Researcher: A histidine on one helix of our target, a bacterial CRM domain-containing protein, sits among the heavy-chain loops of an antibody Fv.

The target sequence is: MPLTKNQTRYLRTLAHSLKPVVIVGQSGITKAVLDEIAGSLEHHELIKIKMHDAEREERSAMIKHVLQVTQAELVQVIGRIGIFYRRGEKARITLP

The starting Fv is: VH: QITLKESGPTLVKPTQTLTLTCTFSGFSSSNYVIGISWIRQPPGKALEWLASIWSVNLKYYNPSLKSRLTVTKDTSKNQVVLTMTNMDPVDTATYYCARMRWSRLDYWGQGTLVTVSS VL: DIQMTQSPSSLSTSVGDRVTITCRASQDIRKYLAWYQQKPGKAPKLLIYDANKLQSGVASRFSGSGSGTDFTFTISSLQPEDVATYFCQQGKSNPYTFGQGTKLEIK

Predicted complex (target, then binder):
Amino acid sequence: MPLTKNQTRYLRTLAHSLKPVVIVGQSGITKAVLDEIAGSLEHHELIKIKMHDAEREERSAMIKHVLQVTQAELVQVIGRIGIFYRRGEKARITLP
Amino acid sequence: QITLKESGPTLVKPTQTLTLTCTFSGFSSSNYVIGISWIRQPPGKALEWLASIWSVNLKYYNPSLKSRLTVTKDTSKNQVVLTMTNMDPVDTATYYCARMRWSRLDYWGQGTLVTVSS
Amino acid sequence: DIQMTQSPSSLSTSVGDRVTITCRASQDIRKYLAWYQQKPGKAPKLLIYDANKLQSGVASRFSGSGSGTDFTFTISSLQPEDVATYFCQQGKSNPYTFGQGTKLEIK
């Protein structure tokens, strides 16, 4: 179920003070990185991912790959930072 | 009934560009955990991963060869193409295309021997 | 690059024997290791992935174990059709790398 505009705005506010929990290095989006992202989403529900320096098209493809594999929602992209949300079993974040 | 098949020249001269085509069937290249990879094996030596291409046109190359490699795909033809520039006799090897599921190579083509000599 | 070192480089045993092959990674690769079988003139065939998971359609006499840097591949009871070279491959980081192989013979 996609995020509403109001829910996205709320998540951006929550994400403002977060630090990246996953860093994607020059090896890119490997199975190991995807597993780490999925575990972080389950534990935190809202995470920042820092990506290596890449051209715009490559960065966009990395984000799309993460979304497709994890079934997360994209909250925001700021430079090399992607902000992702996925509801976990415990639903730690209550959306408006 | 997953199949992959490599096609292209079996003999190239030093400095020439090698172009190999992988034609595959029995699976969708749009599946997000499925990629197509190129791997080579020089006679009597270990396998060497060259490149991979994923459904979202995300491409990865072996860093030691990156300046010589280009991988592209044509989803309408179920084909992936590898281009390798400035071939040298040390590049003589059997070249495989294989399906990469996550980080493992679960189905392989039969391979094609490419000999680089005058 | 993560180097993959296999041991032994070759081995000769009898049908019915238990076969053990080891693979050591130069860095921690957690569970991201696969094992392949390659017969002469043929492409490799995937047997084991994620260190210990059996690929679909692969006989249950094949198994794998380990994590981190030390991994083991086992054939519980060697069959004549298992004569081949066996390779490990790390799938944790680019470039994906392979061991040099272990040639398995009967006798």

How do the two meet?

Modeller: Every structure and binding outcome here is computed, and none is an experimental measurement. Numbering runs sequentially along each chain, not by an antibody scheme. The histidine is target His65, and the heavy chain covers its helix from Ala61 to Val69. The light chain meets the target's Ser27 to Thr30 loop and the following helix, which carries Lys31, Ala32 and Asp35.

Researcher: Does heavy-chain p.Tyr32Leu / light-chain p.Arg30Lys strengthen the hold on the target? The tyrosine's backbone hydrogen-bonds to target His65, and it rests against Gln68 and Val69. The arginine only grazes target Ala32.

Modeller: No, predicted binding gets much weaker, and the starting design remains the current lead. The variant cannot be placed reliably on the target, so contacts offer no explanation, and neither replacement can be blamed alone.

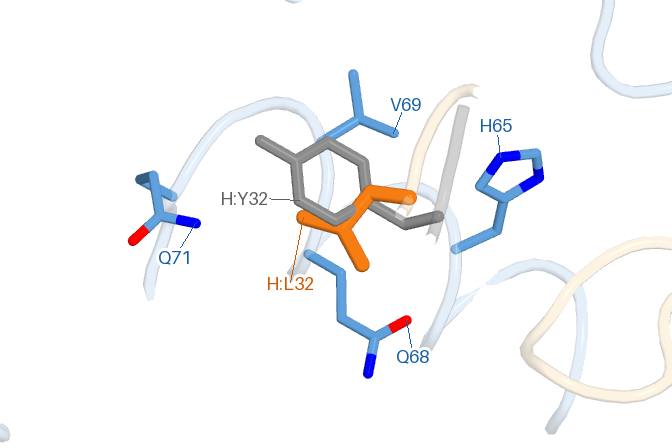
Heavy-chain p.Tyr32Leu is shown with the old side chain in gray, the new one in orange, and target His65, Gln68, Val69 and Gln71 in blue. These views use one predicted model apiece and draw its polar contacts as dashes; the text goes by what most predictions agree on, which may be fewer bonds.

Researcher: Consider light-chain p.Lys92Tyr/p.Ser93Ala, in CDR-L3. The lysine's backbone hydrogen-bonds to target Thr30, and the serine brushes target Ser27 and Thr30. Does the pair raise, lower or preserve binding?

Modeller: It raises predicted binding greatly, and both replacements enter the current lead. Tyrosine lies against target Ala32, the backbone bond is gone, and alanine keeps a faint contact with target Ser27. A ring may cover Ala32's small nonpolar surface well, and removing a positive charge near target Lys31 may help, though the two replacements' contributions are not separated.

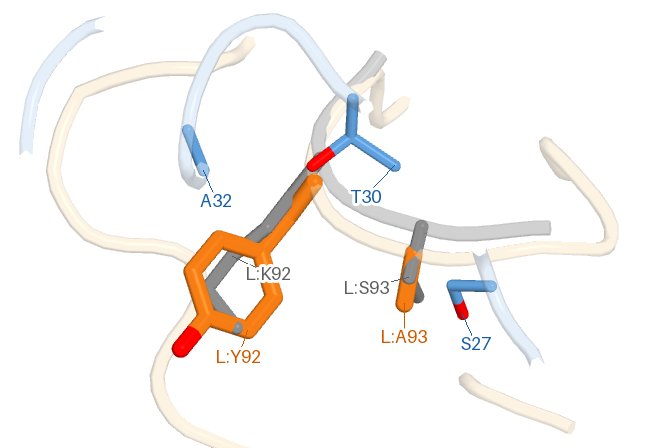
Light-chain p.Lys92Tyr/p.Ser93Ala is shown with target Ser27, Thr30 and Ala32.

Researcher: Can light-chain p.Tyr92Trp, which enlarges that ring on target Ala32, be regarded as beneficial?

Modeller: No, it is predicted to be highly detrimental, so tyrosine stays. No dependable binding arrangement emerges. The bulkier indole may not fit, which suggests that being aromatic is not enough here.

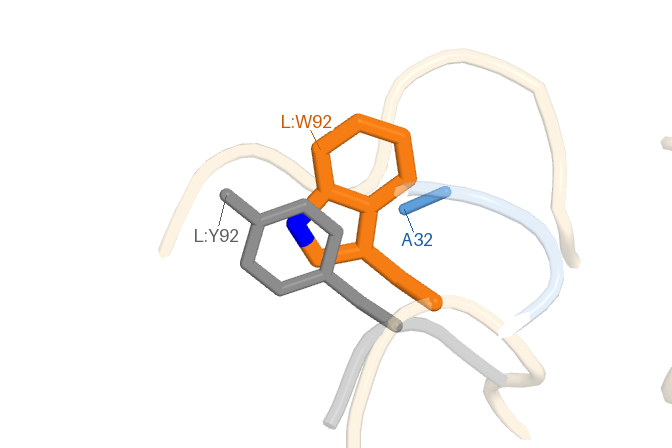
Light-chain p.Tyr92Trp appears beside target Ala32.

Researcher: What verdict would you give heavy-chain p.Trp54Ile? This CDR-H2 tryptophan lies against target His65.

Modeller: Unfavourable; modelled binding goes down sharply. Isoleucine hardly reaches His65. Heavy-chain Val56 also loses target Lys64 and His65, and heavy-chain Leu58 loses target Ile29. New contacts, from heavy-chain Tyr32 to target Lys64 and His65 and from heavy-chain Asn57 to target Glu57, do not compensate. The broad indole probably both covers the histidine and keeps its own loop seated.

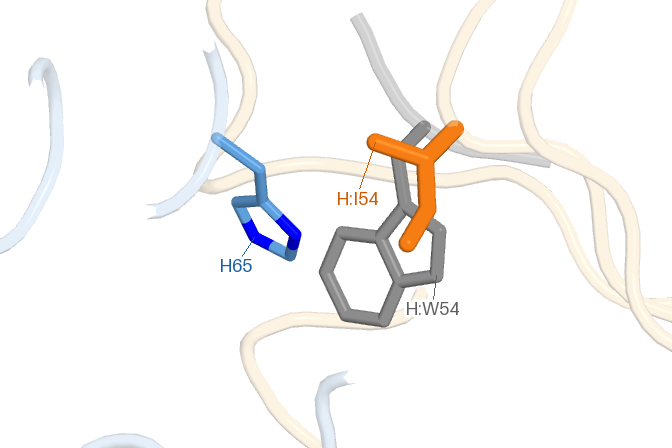
Heavy-chain p.Trp54Ile appears beside target His65.

Researcher: How does light-chain p.Arg30His compare with the current lead in affinity? This is the CDR-L1 arginine that skims target Ala32.

Modeller: It matches the lead closely in predicted affinity and is not carried forward. Histidine makes no lasting target contact, so the arginine's glancing touch probably contributes little.

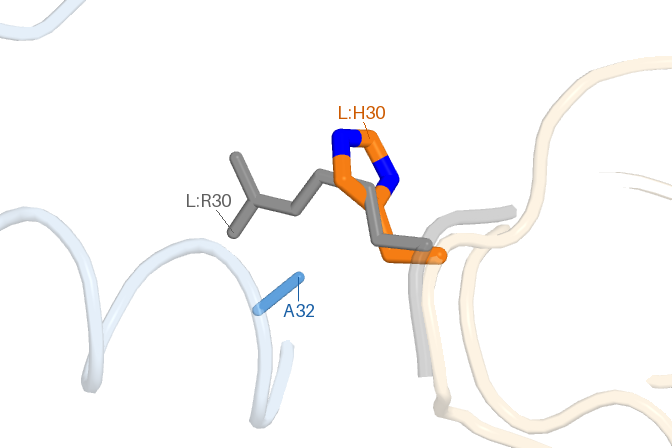
Light-chain p.Arg30His is shown with target Ala32.

Researcher: Does heavy-chain p.Tyr32Asn/p.Val56Ser strengthen binding? In the current lead, the tyrosine has its backbone bond to target His65 and touches Gln68, while the valine sits against target Ala61, Lys64 and His65.

Modeller: No, computed binding gets weaker. Asparagine loses the backbone bond and only brushes Gln68. Serine keeps Lys64 and His65, even hydrogen-bonding to the histidine, but gives up Ala61. The new polar bond may not repay the lost bond and nonpolar contact, although either replacement could be responsible.

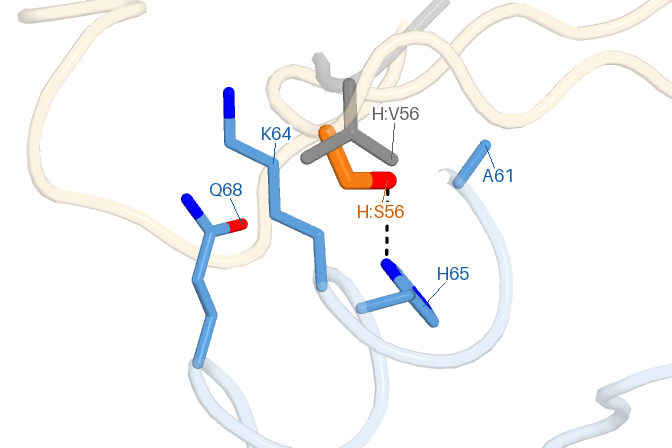
Heavy-chain p.Val56Ser is shown with target Ala61, Lys64, His65 and Gln68.

Researcher: Can heavy-chain p.Ser55Thr / light-chain p.Tyr32Leu be regarded as beneficial? The serine just reaches target Gln68. This CDR-L1 tyrosine lies along target Lys31 and Ala32 and hydrogen-bonds to Asp35.

Modeller: No, the pair is predicted to be strongly detrimental, and its position on the target is uncertain. Leucine has neither a flat ring nor a hydroxyl for Asp35, which is a plausible cause, but the threonine may also contribute.

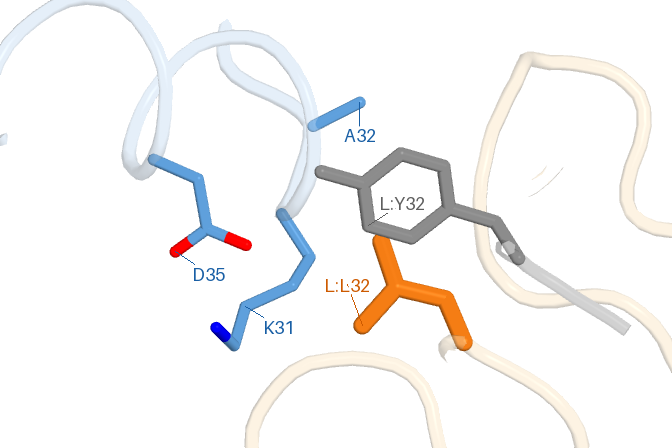
Light-chain p.Tyr32Leu is shown with target Lys31, Ala32 and Asp35.

Researcher: What is your verdict on light-chain p.Tyr92Asp, which puts an acid where the ring meets target Ala32?

Modeller: Unfavourable; expected binding falls a long way, with no trustworthy structure of the complex. Aspartate is short and costly to remove from water, so it probably makes a poor cover for an alanine methyl group, even with target Lys31 nearby.

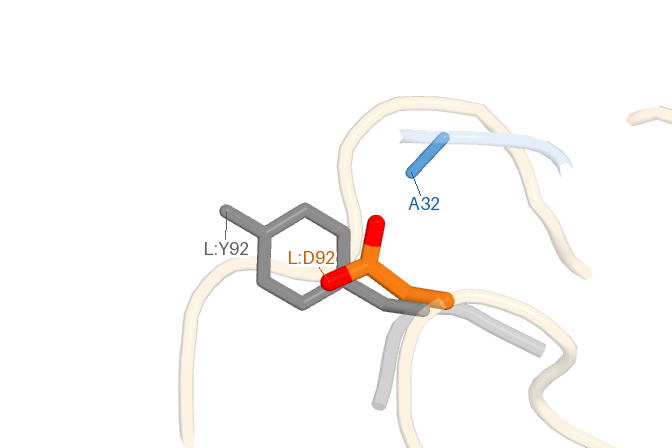
Light-chain p.Tyr92Asp appears beside target Ala32.

Researcher: I would like to know how heavy-chain p.Leu58Gly/p.Ser103Thr compares with the current lead. The leucine nestles among target Ile29, Ala61, Met62 and His65, and the serine grazes target Lys31.

Modeller: It falls far short in predicted affinity, and its contacts cannot be assigned with confidence. Glycine would leave a largely hydrophobic patch unfilled and could loosen CDR-H2. That seems the likelier cause, though the threonine's effect is not isolated.

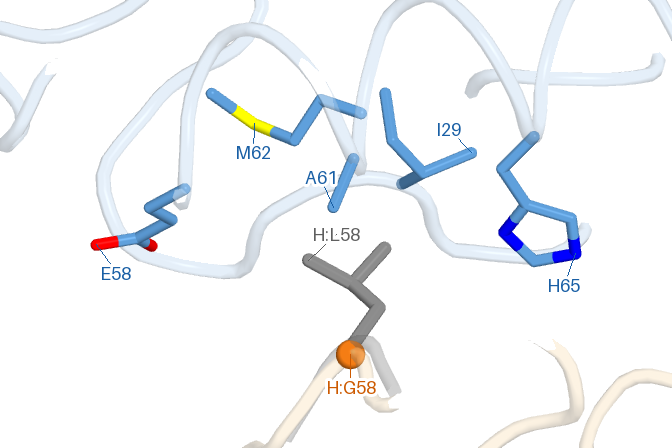
Heavy-chain p.Leu58Gly is overlaid on the earlier design's pose, with target Ile29, Glu58, Ala61, Met62 and His65.

Researcher: Does heavy-chain p.Tyr60Asn tighten the hold? The tyrosine rests on target Gly28 and hydrogen-bonds to the backbone of Ile29.

Modeller: No, modelled binding gets much weaker. Asparagine only skims target Ser27 and Ile29. Heavy-chain Tyr32 also loses its backbone bond to target His65, while light-chain Tyr92 gains one to target Thr30. Asparagine is probably too short to reach the loop's backbone as tyrosine does.

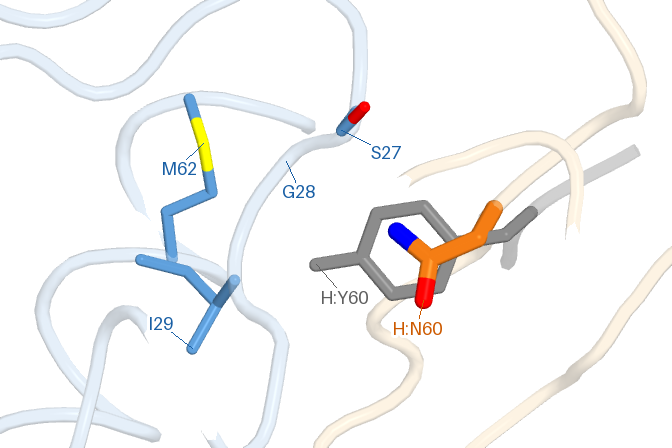
Heavy-chain p.Tyr60Asn is shown with target Ser27, Gly28, Ile29 and Met62.

Researcher: Consider heavy-chain p.Trp102Tyr, in CDR-H3, where tryptophan touches target Lys31, Leu34 and Val69. Does it raise, lower or preserve binding?

Modeller: It roughly preserves predicted binding, and the lead keeps tryptophan. Tyrosine retains only Lys31, suggesting that reaching Leu34 and Val69 from here adds little.

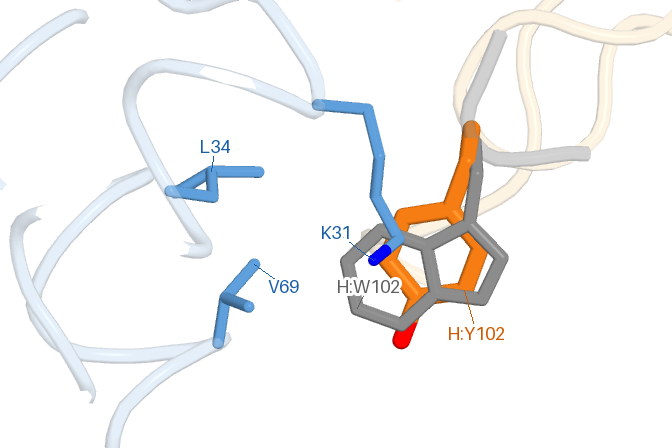
Heavy-chain p.Trp102Tyr is shown with target Lys31, Leu34 and Val69.

Researcher: Can heavy-chain p.Tyr60Gln be counted as beneficial? It replaces the same tyrosine that covers target Gly28 and bonds to the Ile29 backbone.

Modeller: No, it is computed to be detrimental. Glutamine keeps the hydrogen bond but loses Gly28. Its extra length may explain why it suffers less than asparagine, while the remaining loss suggests that the ring matters too. Glycine leaves the backbone exposed, which suits a flat partner.

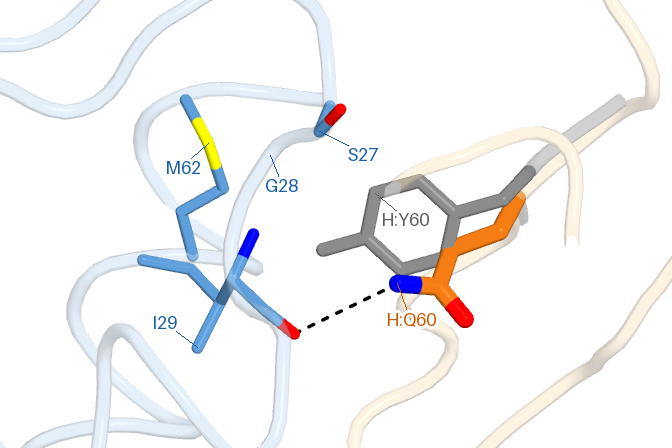
Heavy-chain p.Tyr60Gln is shown with target Ser27, Gly28, Ile29 and Met62.

Researcher: What verdict would you give heavy-chain p.Ser103Asp / light-chain p.Tyr32Ser? The original serine lightly touches target Lys31, and the tyrosine contacts target Lys31 and Ala32 while bonding to Asp35.

Modeller: Unfavourable; predicted binding drops steeply, and the variant finds no convincing placement. Aspartate could in principle pair with Lys31, but serine cannot span the tyrosine's contacts. Both variants lacking light-chain Tyr32 fare badly, which points to that residue, although each carries another replacement.

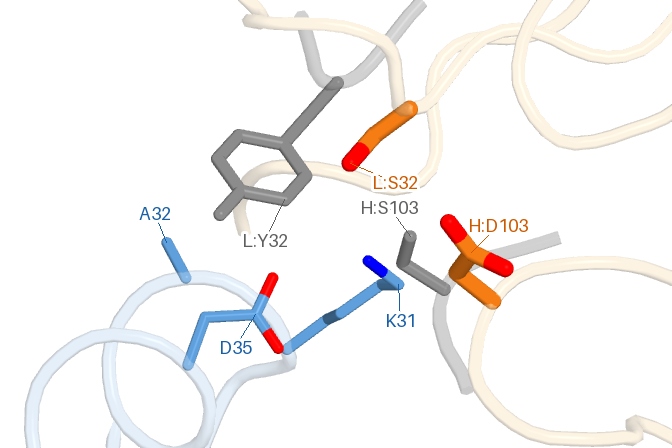
Heavy-chain p.Ser103Asp / light-chain p.Tyr32Ser is shown with target Lys31, Ala32 and Asp35.

Researcher: How does heavy-chain p.Tyr32Thr compare with the current lead? This is the CDR-H1 tyrosine that touches target Gln68 and bonds through its backbone to His65.

Modeller: Its predicted affinity matches the lead closely, and it is not adopted. Threonine keeps both interactions. The ring therefore seems dispensable here, as a backbone bond needs the right loop shape more than a particular side-chain group.

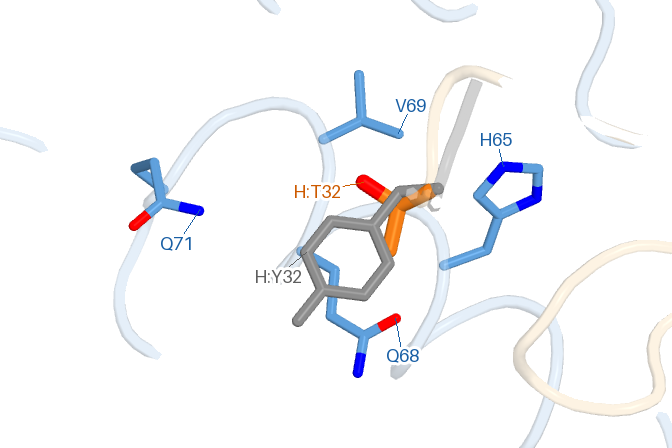
Heavy-chain p.Tyr32Thr is shown with target His65, Gln68, Val69 and Gln71.

Researcher: Does heavy-chain p.Leu58Met strengthen binding, given the leucine's seat among target Ile29, Ala61, Met62 and His65?

Modeller: No, binding is predicted to get far weaker. There is no reliable arrangement to show why. Methionine is also hydrophobic, but longer and more flexible, so this patch may need leucine's compact, branched shape.

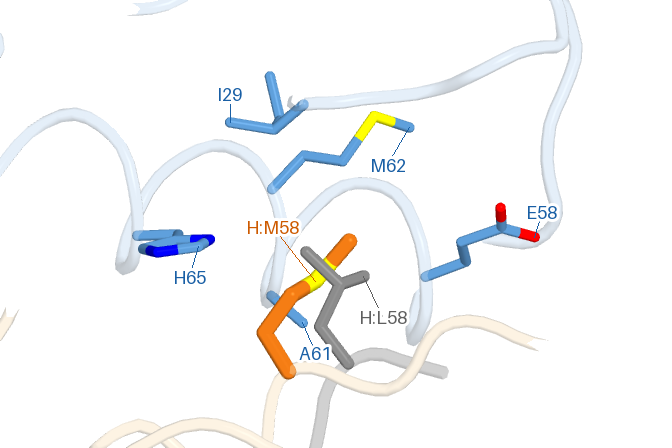
Heavy-chain p.Leu58Met is shown with target Ile29, Glu58, Ala61, Met62 and His65.

Researcher: Consider heavy-chain p.Tyr32Pro, again at the tyrosine with the backbone bond to target His65 and the contact with Gln68. Does it raise, lower or preserve binding?

Modeller: It raises predicted binding and joins the current lead. Proline keeps both interactions and adds target Val69. Heavy-chain Val33 also meets Val69, and heavy-chain Ser55 hydrogen-bonds to target Gln68, though heavy-chain Leu58 loses target Ile29. Proline's carbonyl can still accept a hydrogen bond, and its restricted backbone may hold CDR-H1 in a shape that fits the helix.

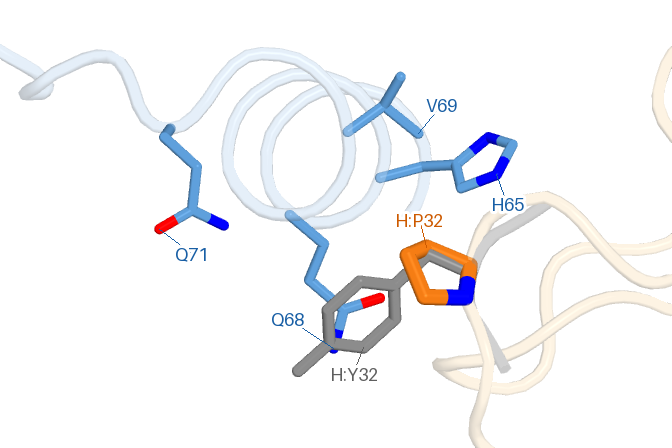
Heavy-chain p.Tyr32Pro is shown with target His65, Gln68, Val69 and Gln71.

Researcher: Can heavy-chain p.Ser30Ala/p.Trp102Glu be regarded as beneficial? The serine has no persistent target contact, and the tryptophan touches target Lys31, Leu34 and Val69.

Modeller: No, it is predicted to be inconsequential, and the lead is unchanged. Alanine likewise stays out of steady contact. Glutamate loses Leu34 and Val69 but lies against Lys31 and forms a salt bridge with it. Heavy-chain Ser103 also meets that lysine, and light-chain Lys31 no longer holds a like charge close to it. Better charge pairing may offset the lost nonpolar contact.

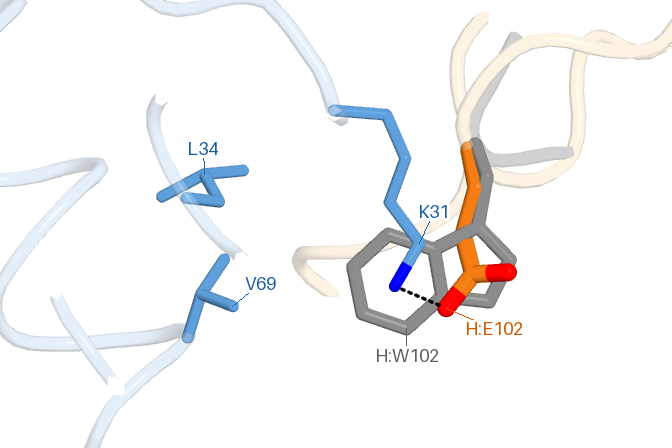
Heavy-chain p.Trp102Glu is shown with target Lys31, Leu34 and Val69.

Researcher: Which design comes out best overall?

Modeller: The one carrying heavy-chain p.Tyr32Pro and light-chain p.Lys92Tyr/p.Ser93Ala. It is predicted to bind far better than the start, with a confidently modelled interface.

Its sequence is: VH: QITLKESGPTLVKPTQTLTLTCTFSGFSSSNPVIGISWIRQPPGKALEWLASIWSVNLKYYNPSLKSRLTVTKDTSKNQVVLTMTNMDPVDTATYYCARMRWSRLDYWGQGTLVTVSS VL: DIQMTQSPSSLSTSVGDRVTITCRASQDIRKYLAWYQQKPGKAPKLLIYDANKLQSGVASRFSGSGSGTDFTFTISSLQPEDVATYFCQQGYANPYTFGQGTKLEIK

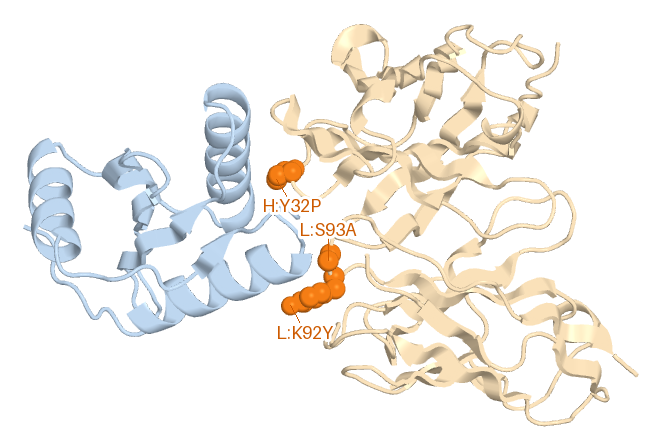
The whole final complex is shown with the target in pale blue, the binder in pale orange, and the side chains that differ from the start as orange spheres.

Researcher: What does this target want from a binder?

Modeller: On the heavy chain, the predictions favour a broad ring, Trp54, against target His65, and a branched hydrophobe, Leu58, against target Ala61 and Met62. Heavy-chain Tyr60 supplies both a ring for target Gly28 and a hydroxyl for the Ile29 backbone. At heavy-chain position 32, proline does best and threonine equals tyrosine, all keeping the backbone bond to target His65.

On the light chain, they favour Tyr92 over target Ala32, introduced together with light-chain Ala93. Light-chain Tyr32, bonded to target Asp35, and heavy-chain Val56 also look worth keeping, though that evidence comes from paired replacements. Light-chain position 30 and heavy-chain positions 30 and 102 allow some variation, with every side chain tried at 102 still touching target Lys31.

The predictions argue against shrinking heavy-chain Trp54 or Tyr60, putting aspartate at light-chain position 92, or assuming that similar residues are interchangeable. Both tryptophan for light-chain Tyr92 and methionine for heavy-chain Leu58 sharply reduce modelled binding.